Reading an antibody interface on a Holliday junction resolvase

Target, a Holliday junction resolvase: MTRTRTRRSAKAAGAWFERTIADYLAAALEDDRIDKRAKTGARDKGDILGVRAHGQRVVIECKNTARLALPEWTNEAHTEANNDDALVGVVIHKRHGVAAPGRQWVAMTVDDLLALISGSRHGHRTEVSE
Starting antibody Fv, heavy chain then light chain, each numbered sequentially: VH: EVQLQQSGPVLVKPGASVKISCKASGYNFTSSDMHWVRQSNGKSLEWIGRIDPEDGETSYKHNFKDKASLTVDKSSSTAYMELHSLTSEDSAVYYCARSLLRYWGQGTTLTVSS VL: QAVVTQESALTTSPGETVTLTCRSSTGADLLQLSRNWVQEKPDHLFTGLIAGTSVRSPGVPARFSGSLIGDKAALTITGAQTEDEAIYFCALRPDDLRVFGGGTKLTVL
Every structure and ranking described here is a computational prediction; no binding has been measured.

Trial 1. The substitutions are heavy-chain R98P and R102Q, both in CDR-H3. Together they are predicted to be strongly damaging, so the starting design remains the template. In the template, Arg98 hydrogen-bonds to the backbone of the target's Glu30, while Arg102 forms a salt bridge with Glu30 and also reaches the target's Ala27. The variant's modelled pose is too uncertain to show what replaces these contacts. Losing two positive charges beside an acidic residue probably contributes, but the pair cannot be separated.

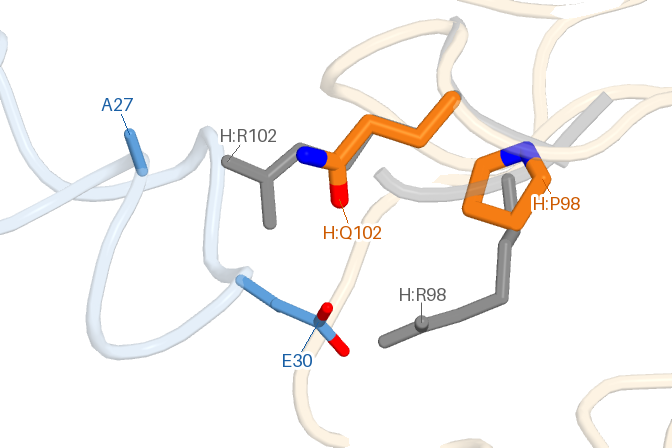
Heavy-chain R98P and R102Q near target Ala27 and Glu30, laid onto the earlier pose, with old side chains gray, new ones orange and target residues blue. In every panel, a dashed line is a polar contact in that particular model; the description keeps to bonds found in a majority of the models.

Trial 2. Three substitutions come together: heavy-chain D52E in CDR-H2, heavy-chain R102Q in CDR-H3 and light-chain R93P in CDR-L3. The trio ranks far lower in silico, and the template stays. Before the change, Asp52 pairs with the target's Arg33, Arg102 with its Glu30, and light-chain Arg93 hydrogen-bonds to the backbone of Asp32 and lies against Asp35. The new pose is not reliable enough to read. D52E keeps its negative charge, so the loss of two arginines facing acidic residues looks the likelier problem, though no single edit is isolated.

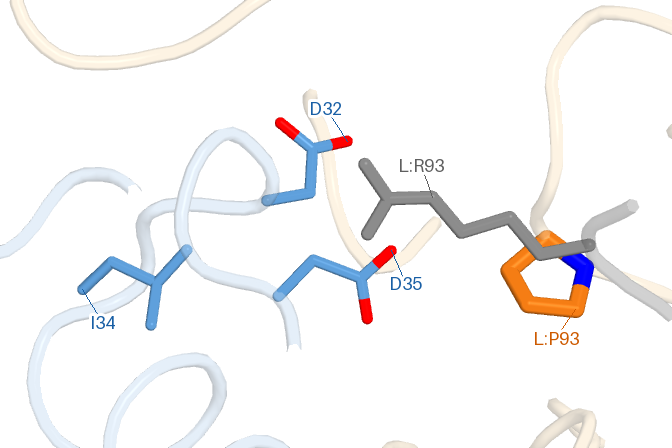
Light-chain R93P near target Asp32, Ile34 and Asp35, laid onto the earlier design's pose.

Trial 3. Here heavy-chain T30E (CDR-H1), heavy-chain R102S (CDR-H3) and light-chain T53K (CDR-L2) are combined. The combination is predicted to weaken binding greatly and is not carried forward. Thr30 originally makes a hydrogen bond to the target's Arg33 through its own backbone, Arg102 holds Glu30, and light-chain Thr53 has only slight contact with Asp23. Again the model settles on no dependable arrangement. Serine is short and uncharged, so it cannot replace the Arg102 salt bridge; how much the other two edits matter remains open.

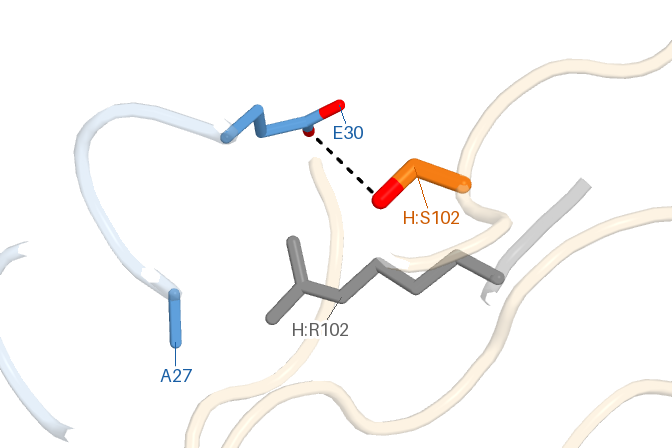
Heavy-chain R102S near target Ala27 and Glu30.

Trial 4. This trial pairs heavy-chain S32A in CDR-H1 with light-chain R35M in CDR-L1. The pair underperforms the template in silico, which therefore stands. Ser32 lightly touches the target's Glu30 through Arg33, whereas Ala32 keeps only a slight contact with Arg33; light-chain Met35 loses a minor contact with Asp23. The binder also shifts. Light-chain Arg93 gains a salt bridge with Asp23, but hydrogen bonds from heavy-chain Ser31 to Arg33, heavy-chain Tyr103 to Glu30 and light-chain Gln32 to Lys36 disappear. The lower rank may reflect this net loss of polar contacts.

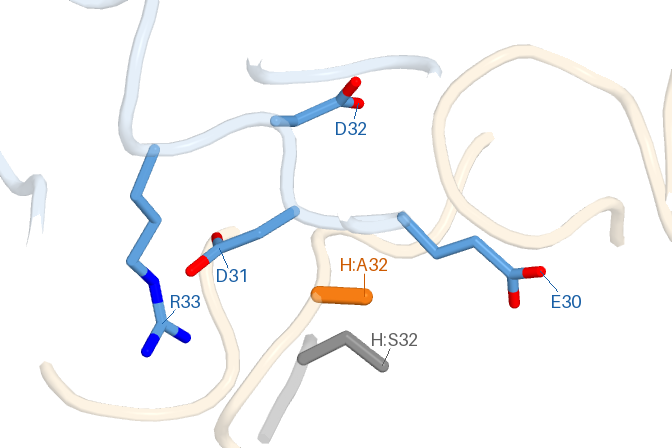
Heavy-chain S32A near target Glu30, Asp31, Asp32 and Arg33.

Trial 5. A single substitution, light-chain V55Y in CDR-L2, is tested alone. It is predicted to be advantageous and becomes the new template. Val55 rests on the target's Tyr24 and Ala27; Tyr55 keeps both contacts and adds Asp23. Heavy-chain Arg102 loses its contacts with Ala27, yet the variant still ranks higher. The larger aromatic side chain plausibly covers more of this mostly nonpolar patch, and because nothing else changes, the gain belongs to this edit.

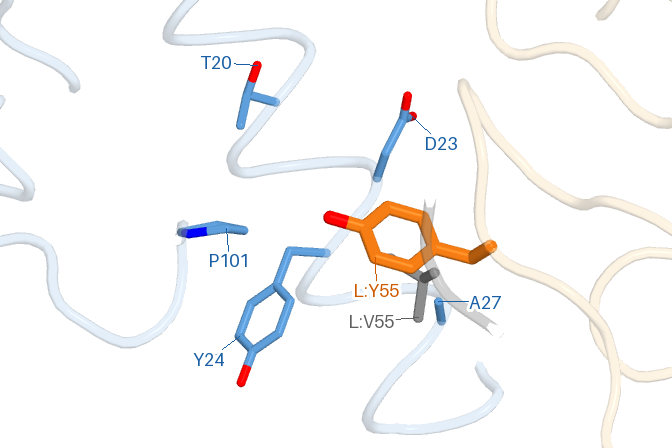
Light-chain V55Y near target Thr20, Asp23, Tyr24, Ala27 and Pro101.

Trial 6. Heavy-chain L100V in CDR-H3 joins light-chain L31R and Q32L, both in CDR-L1. The trio outperforms the template in silico and replaces it. Val100 still lies against the target's Ala26, Ala27 and Asp32, although the backbone hydrogen bond to Asp32 is lost. Light-chain Arg31 keeps its contact with Trp16, and Leu32 exchanges hydrogen bonds to Arg19 and Lys36 for contact with Ala15 and Trp16. The pose moves, and heavy-chain Arg98 gains a salt bridge with Glu30. Greater nonpolar contact from Leu32 may help, but the gain cannot be assigned to any one edit.

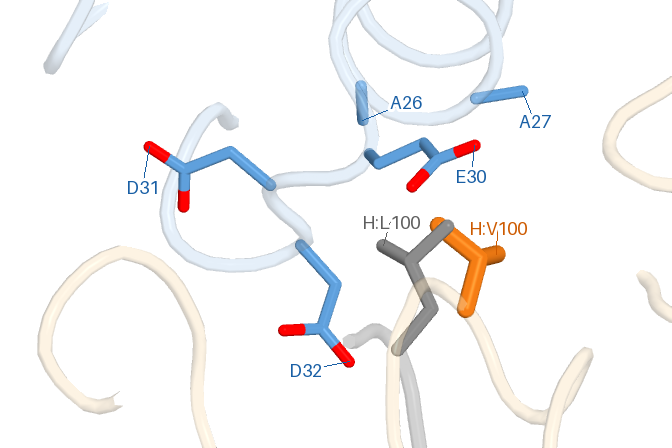
Heavy-chain L100V near target Ala26, Ala27, Glu30, Asp31 and Asp32.

Trial 7. Three light-chain substitutions are made: R31A and S34E in CDR-L1, and A51I in the framework. This set is predicted to be strongly damaging, leaving the template unchanged. Arg31 covers the target's Trp16, while Ala31 only grazes it. Ser34 hydrogen-bonds to Arg19 and Asp23; Glu34 instead places a negative charge near Asp23 and Asp32. Ile51 does gain contact with Ala27. Charge repulsion at position 34 is a plausible cost, as is the lost cover over Trp16, but the trial does not weigh one against the other.

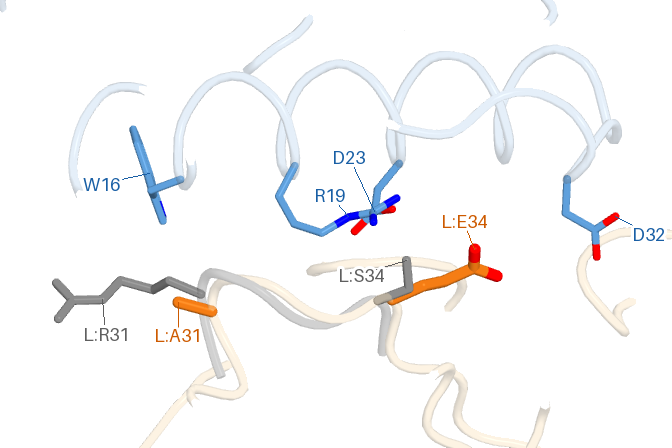
Light-chain R31A and S34E near target Trp16, Arg19, Asp23 and Asp32.

Trial 8. Heavy-chain E54Y (CDR-H2), heavy-chain R102K (CDR-H3) and light-chain S34K (CDR-L1) are introduced together. The variant ranks far lower in silico, so the template is kept. Glu54 had paired with the target's Arg33, Arg102 with Glu30, and light-chain Ser34 had hydrogen-bonded to Arg19 and Asp23. No trustworthy pose shows the new contacts. Tyrosine cannot supply Glu54's negative charge, which may explain part of the fall. R102K preserves positive charge, so its own effect is unclear.

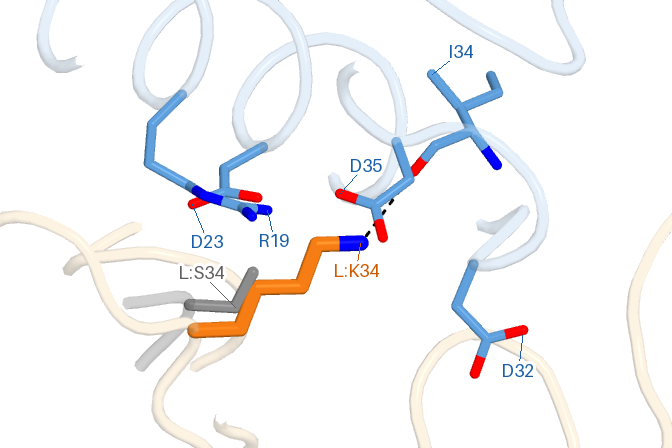
Light-chain S34K near target Arg19, Asp23, Asp32, Ile34 and Asp35.

Trial 9. The edits are heavy-chain S99R in CDR-H3, light-chain G52N in CDR-L2 and light-chain R98H in CDR-L3. As a group they are predicted to weaken binding severely, and the template holds. Heavy-chain Arg99 gains a salt bridge with the target's Glu30, but neighboring Arg98 loses its own bonds to that residue. Light-chain Asn52 touches Asp23 and Ala27 more fully. Light-chain His98, however, makes no steady contact where Arg98 had paired with Asp32. Losing that charge pair is a reasonable suspect, not an isolated cause.

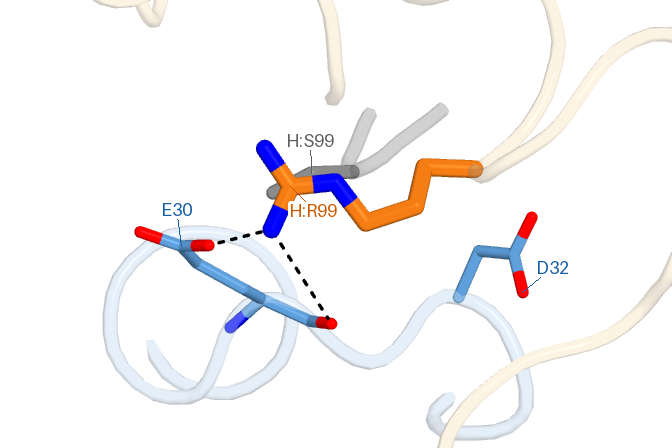
Heavy-chain S99R near target Glu30 and Asp32.

Trial 10. Heavy-chain Y103N in CDR-H3 is combined with light-chain L33D in CDR-L1. The pair ranks lower than the template and is set aside. Tyr103 hydrogen-bonds to the target's Glu30; Asn103 has no lasting target contact. Light-chain position 33 stays at the margin, near Arg19 and Asp23, before and after. Heavy-chain Ser32 and Ser99 gain hydrogen bonds to the target's backbone, while Asp33 and Arg98 lose theirs. The smaller Asn103 may simply give up useful contact, though L33D could also contribute.

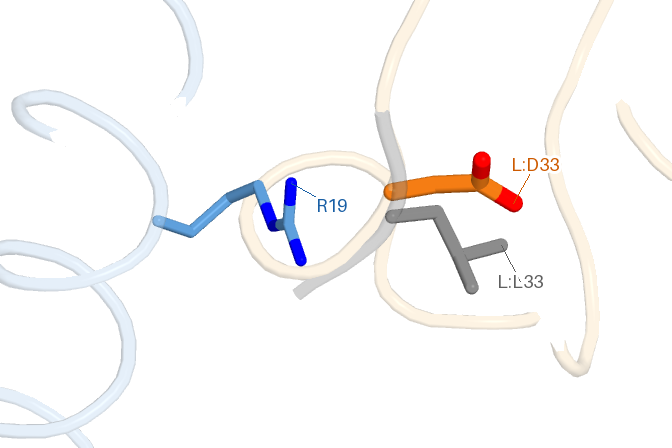
Light-chain L33D near target Arg19.

Trial 11. This variant carries heavy-chain D52T (CDR-H2), heavy-chain S99Y (CDR-H3) and light-chain Y55L (CDR-L2). It is predicted to be strongly damaging, and the template remains in place. Thr52 still touches the target's Arg33 but loses the salt bridge. Tyr99 spreads over Ala26, Glu30, Asp31 and Asp32, so added contact does not ensure a better rank. Light-chain Leu55 keeps Ala27 but gives up Tyr24 and Ala28. The missing charge pair at Arg33 may be costly, although the three effects remain entangled.

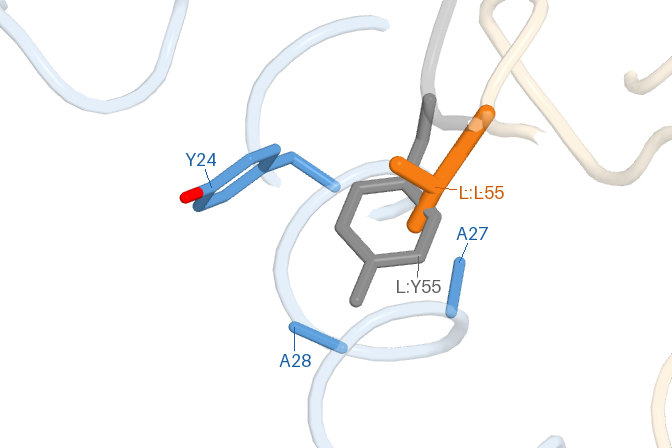
Light-chain Y55L near target Tyr24, Ala27 and Ala28.

Trial 12. Light-chain S34T in CDR-L1 is the only substitution. It is predicted to be tolerated, ranking about level with the template, which is retained. Ser34 hydrogen-bonds to the target's Arg19 and Asp23. Thr34 keeps the bond to Asp23 and rests against it, but loses the one to Arg19. Both residues are small and carry a hydroxyl, which probably explains the near-even result.

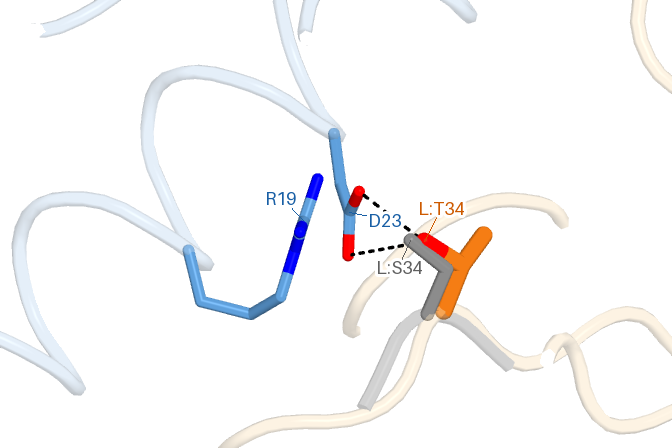
Light-chain S34T near target Arg19 and Asp23.

Trial 13. Heavy-chain V100N and R102D, both in CDR-H3, are tested with light-chain R35K in CDR-L1. The combination underperforms in silico and the template stands. Asn100 replaces nonpolar contact with hydrogen bonds to Ala26 and Asp32 of the target. Asp102 replaces a salt bridge with a negative charge close to Glu30. Light-chain position 35 has no steady contact either way. Repulsion at Glu30 is the plainest likely cost, but V100N may also matter.

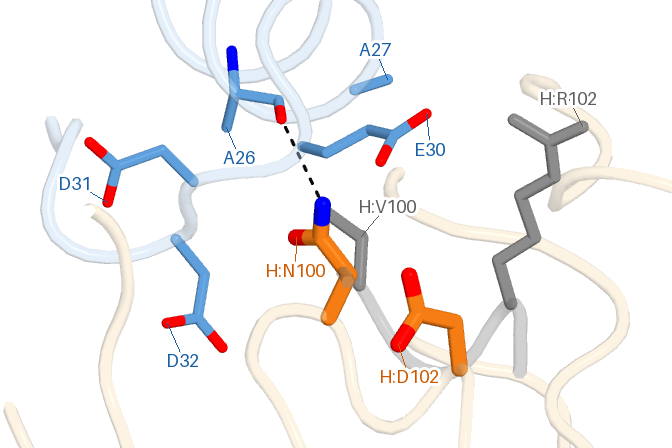
Heavy-chain V100N and R102D near target Ala26, Ala27, Glu30, Asp31 and Asp32.

Trial 14. Two heavy-chain substitutions, D33N in CDR-H1 and D55N in CDR-H2, are made together. They are predicted to strengthen binding, and the variant becomes the template. Asp33 places its negative charge near the target's Asp32; Asn33 hydrogen-bonds to Asp32 and still touches Arg33. Position 55 has no steady contact before or after. Arg98 exchanges its polar bonds with Glu30 for packing, while Ser32 gains a bond to Glu30's backbone. Relief of like-charge repulsion at position 33 is a likely reason, though D55N is not tested separately.

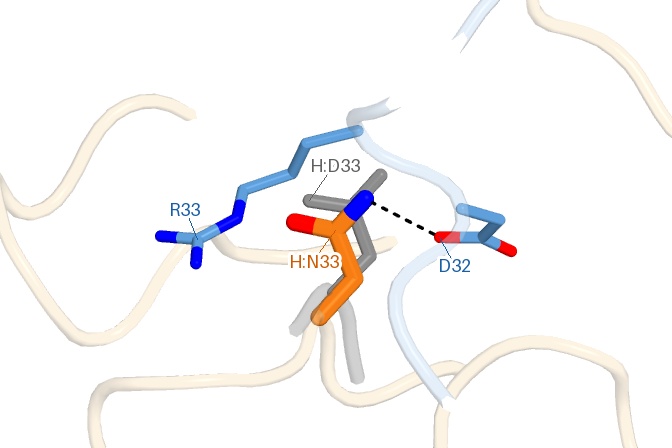
Heavy-chain D33N near target Asp32 and Arg33.

The last variant is the overall best, predicted to rank far above the starting design with a confidently modelled interface. It carries heavy-chain D33N, D55N and L100V, and light-chain L31R, Q32L and V55Y.
Final antibody Fv, heavy chain then light chain: VH: EVQLQQSGPVLVKPGASVKISCKASGYNFTSSNMHWVRQSNGKSLEWIGRIDPENGETSYKHNFKDKASLTVDKSSSTAYMELHSLTSEDSAVYYCARSVLRYWGQGTTLTVSS VL: QAVVTQESALTTSPGETVTLTCRSSTGADLRLLSRNWVQEKPDHLFTGLIAGTSYRSPGVPARFSGSLIGDKAALTITGAQTEDEAIYFCALRPDDLRVFGGGTKLTVL

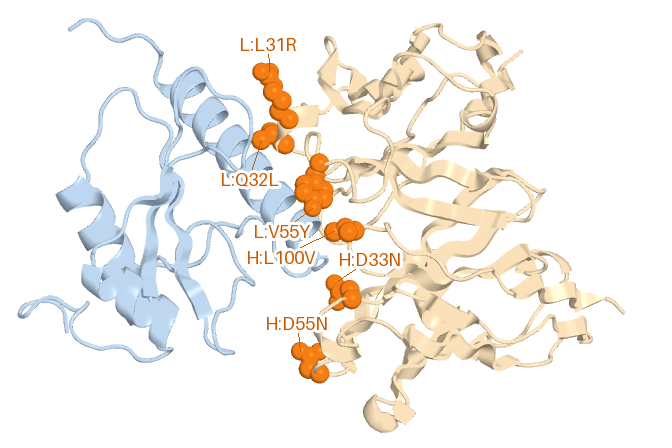
The whole final complex, with the target pale blue, the binder pale orange and the side chains changed from the start shown as orange spheres.

What this target wants from a binder

The predictions favor matching charge along the target's stretch from Glu30 to Asp35. Heavy-chain Arg102 faces Glu30, and light-chain Arg93 and Arg98 face Asp32 and Asp35; every variant that replaces one of them ranks lower, always alongside other edits. Even lysine at heavy-chain 102 appears only in a losing combination. Arg33 calls for the opposite charge, supplied by heavy-chain Asp52 and Glu54. Near Asp32, neutral Asn33 looks preferable to aspartate, with the caveat that D55N came with it.

The helical surface favors shape and nonpolar contact. Tyrosine at light-chain 55 has the clearest support, since it was tested alone against valine. Light-chain Arg31 and Leu32 cover Trp16, and heavy-chain Val100 sits against Ala26 and Ala27, but these three arrived together. Light-chain 34 suits a small hydroxyl residue: serine and threonine rank about equally, while glutamate and lysine appear only in losing groups.

The main things to avoid are negative charge beside Glu30 or Asp32, and the loss of arginines that face acidic residues. Extra contact is not enough by itself, as the larger residues at heavy-chain 99 show, though they too were never tested alone.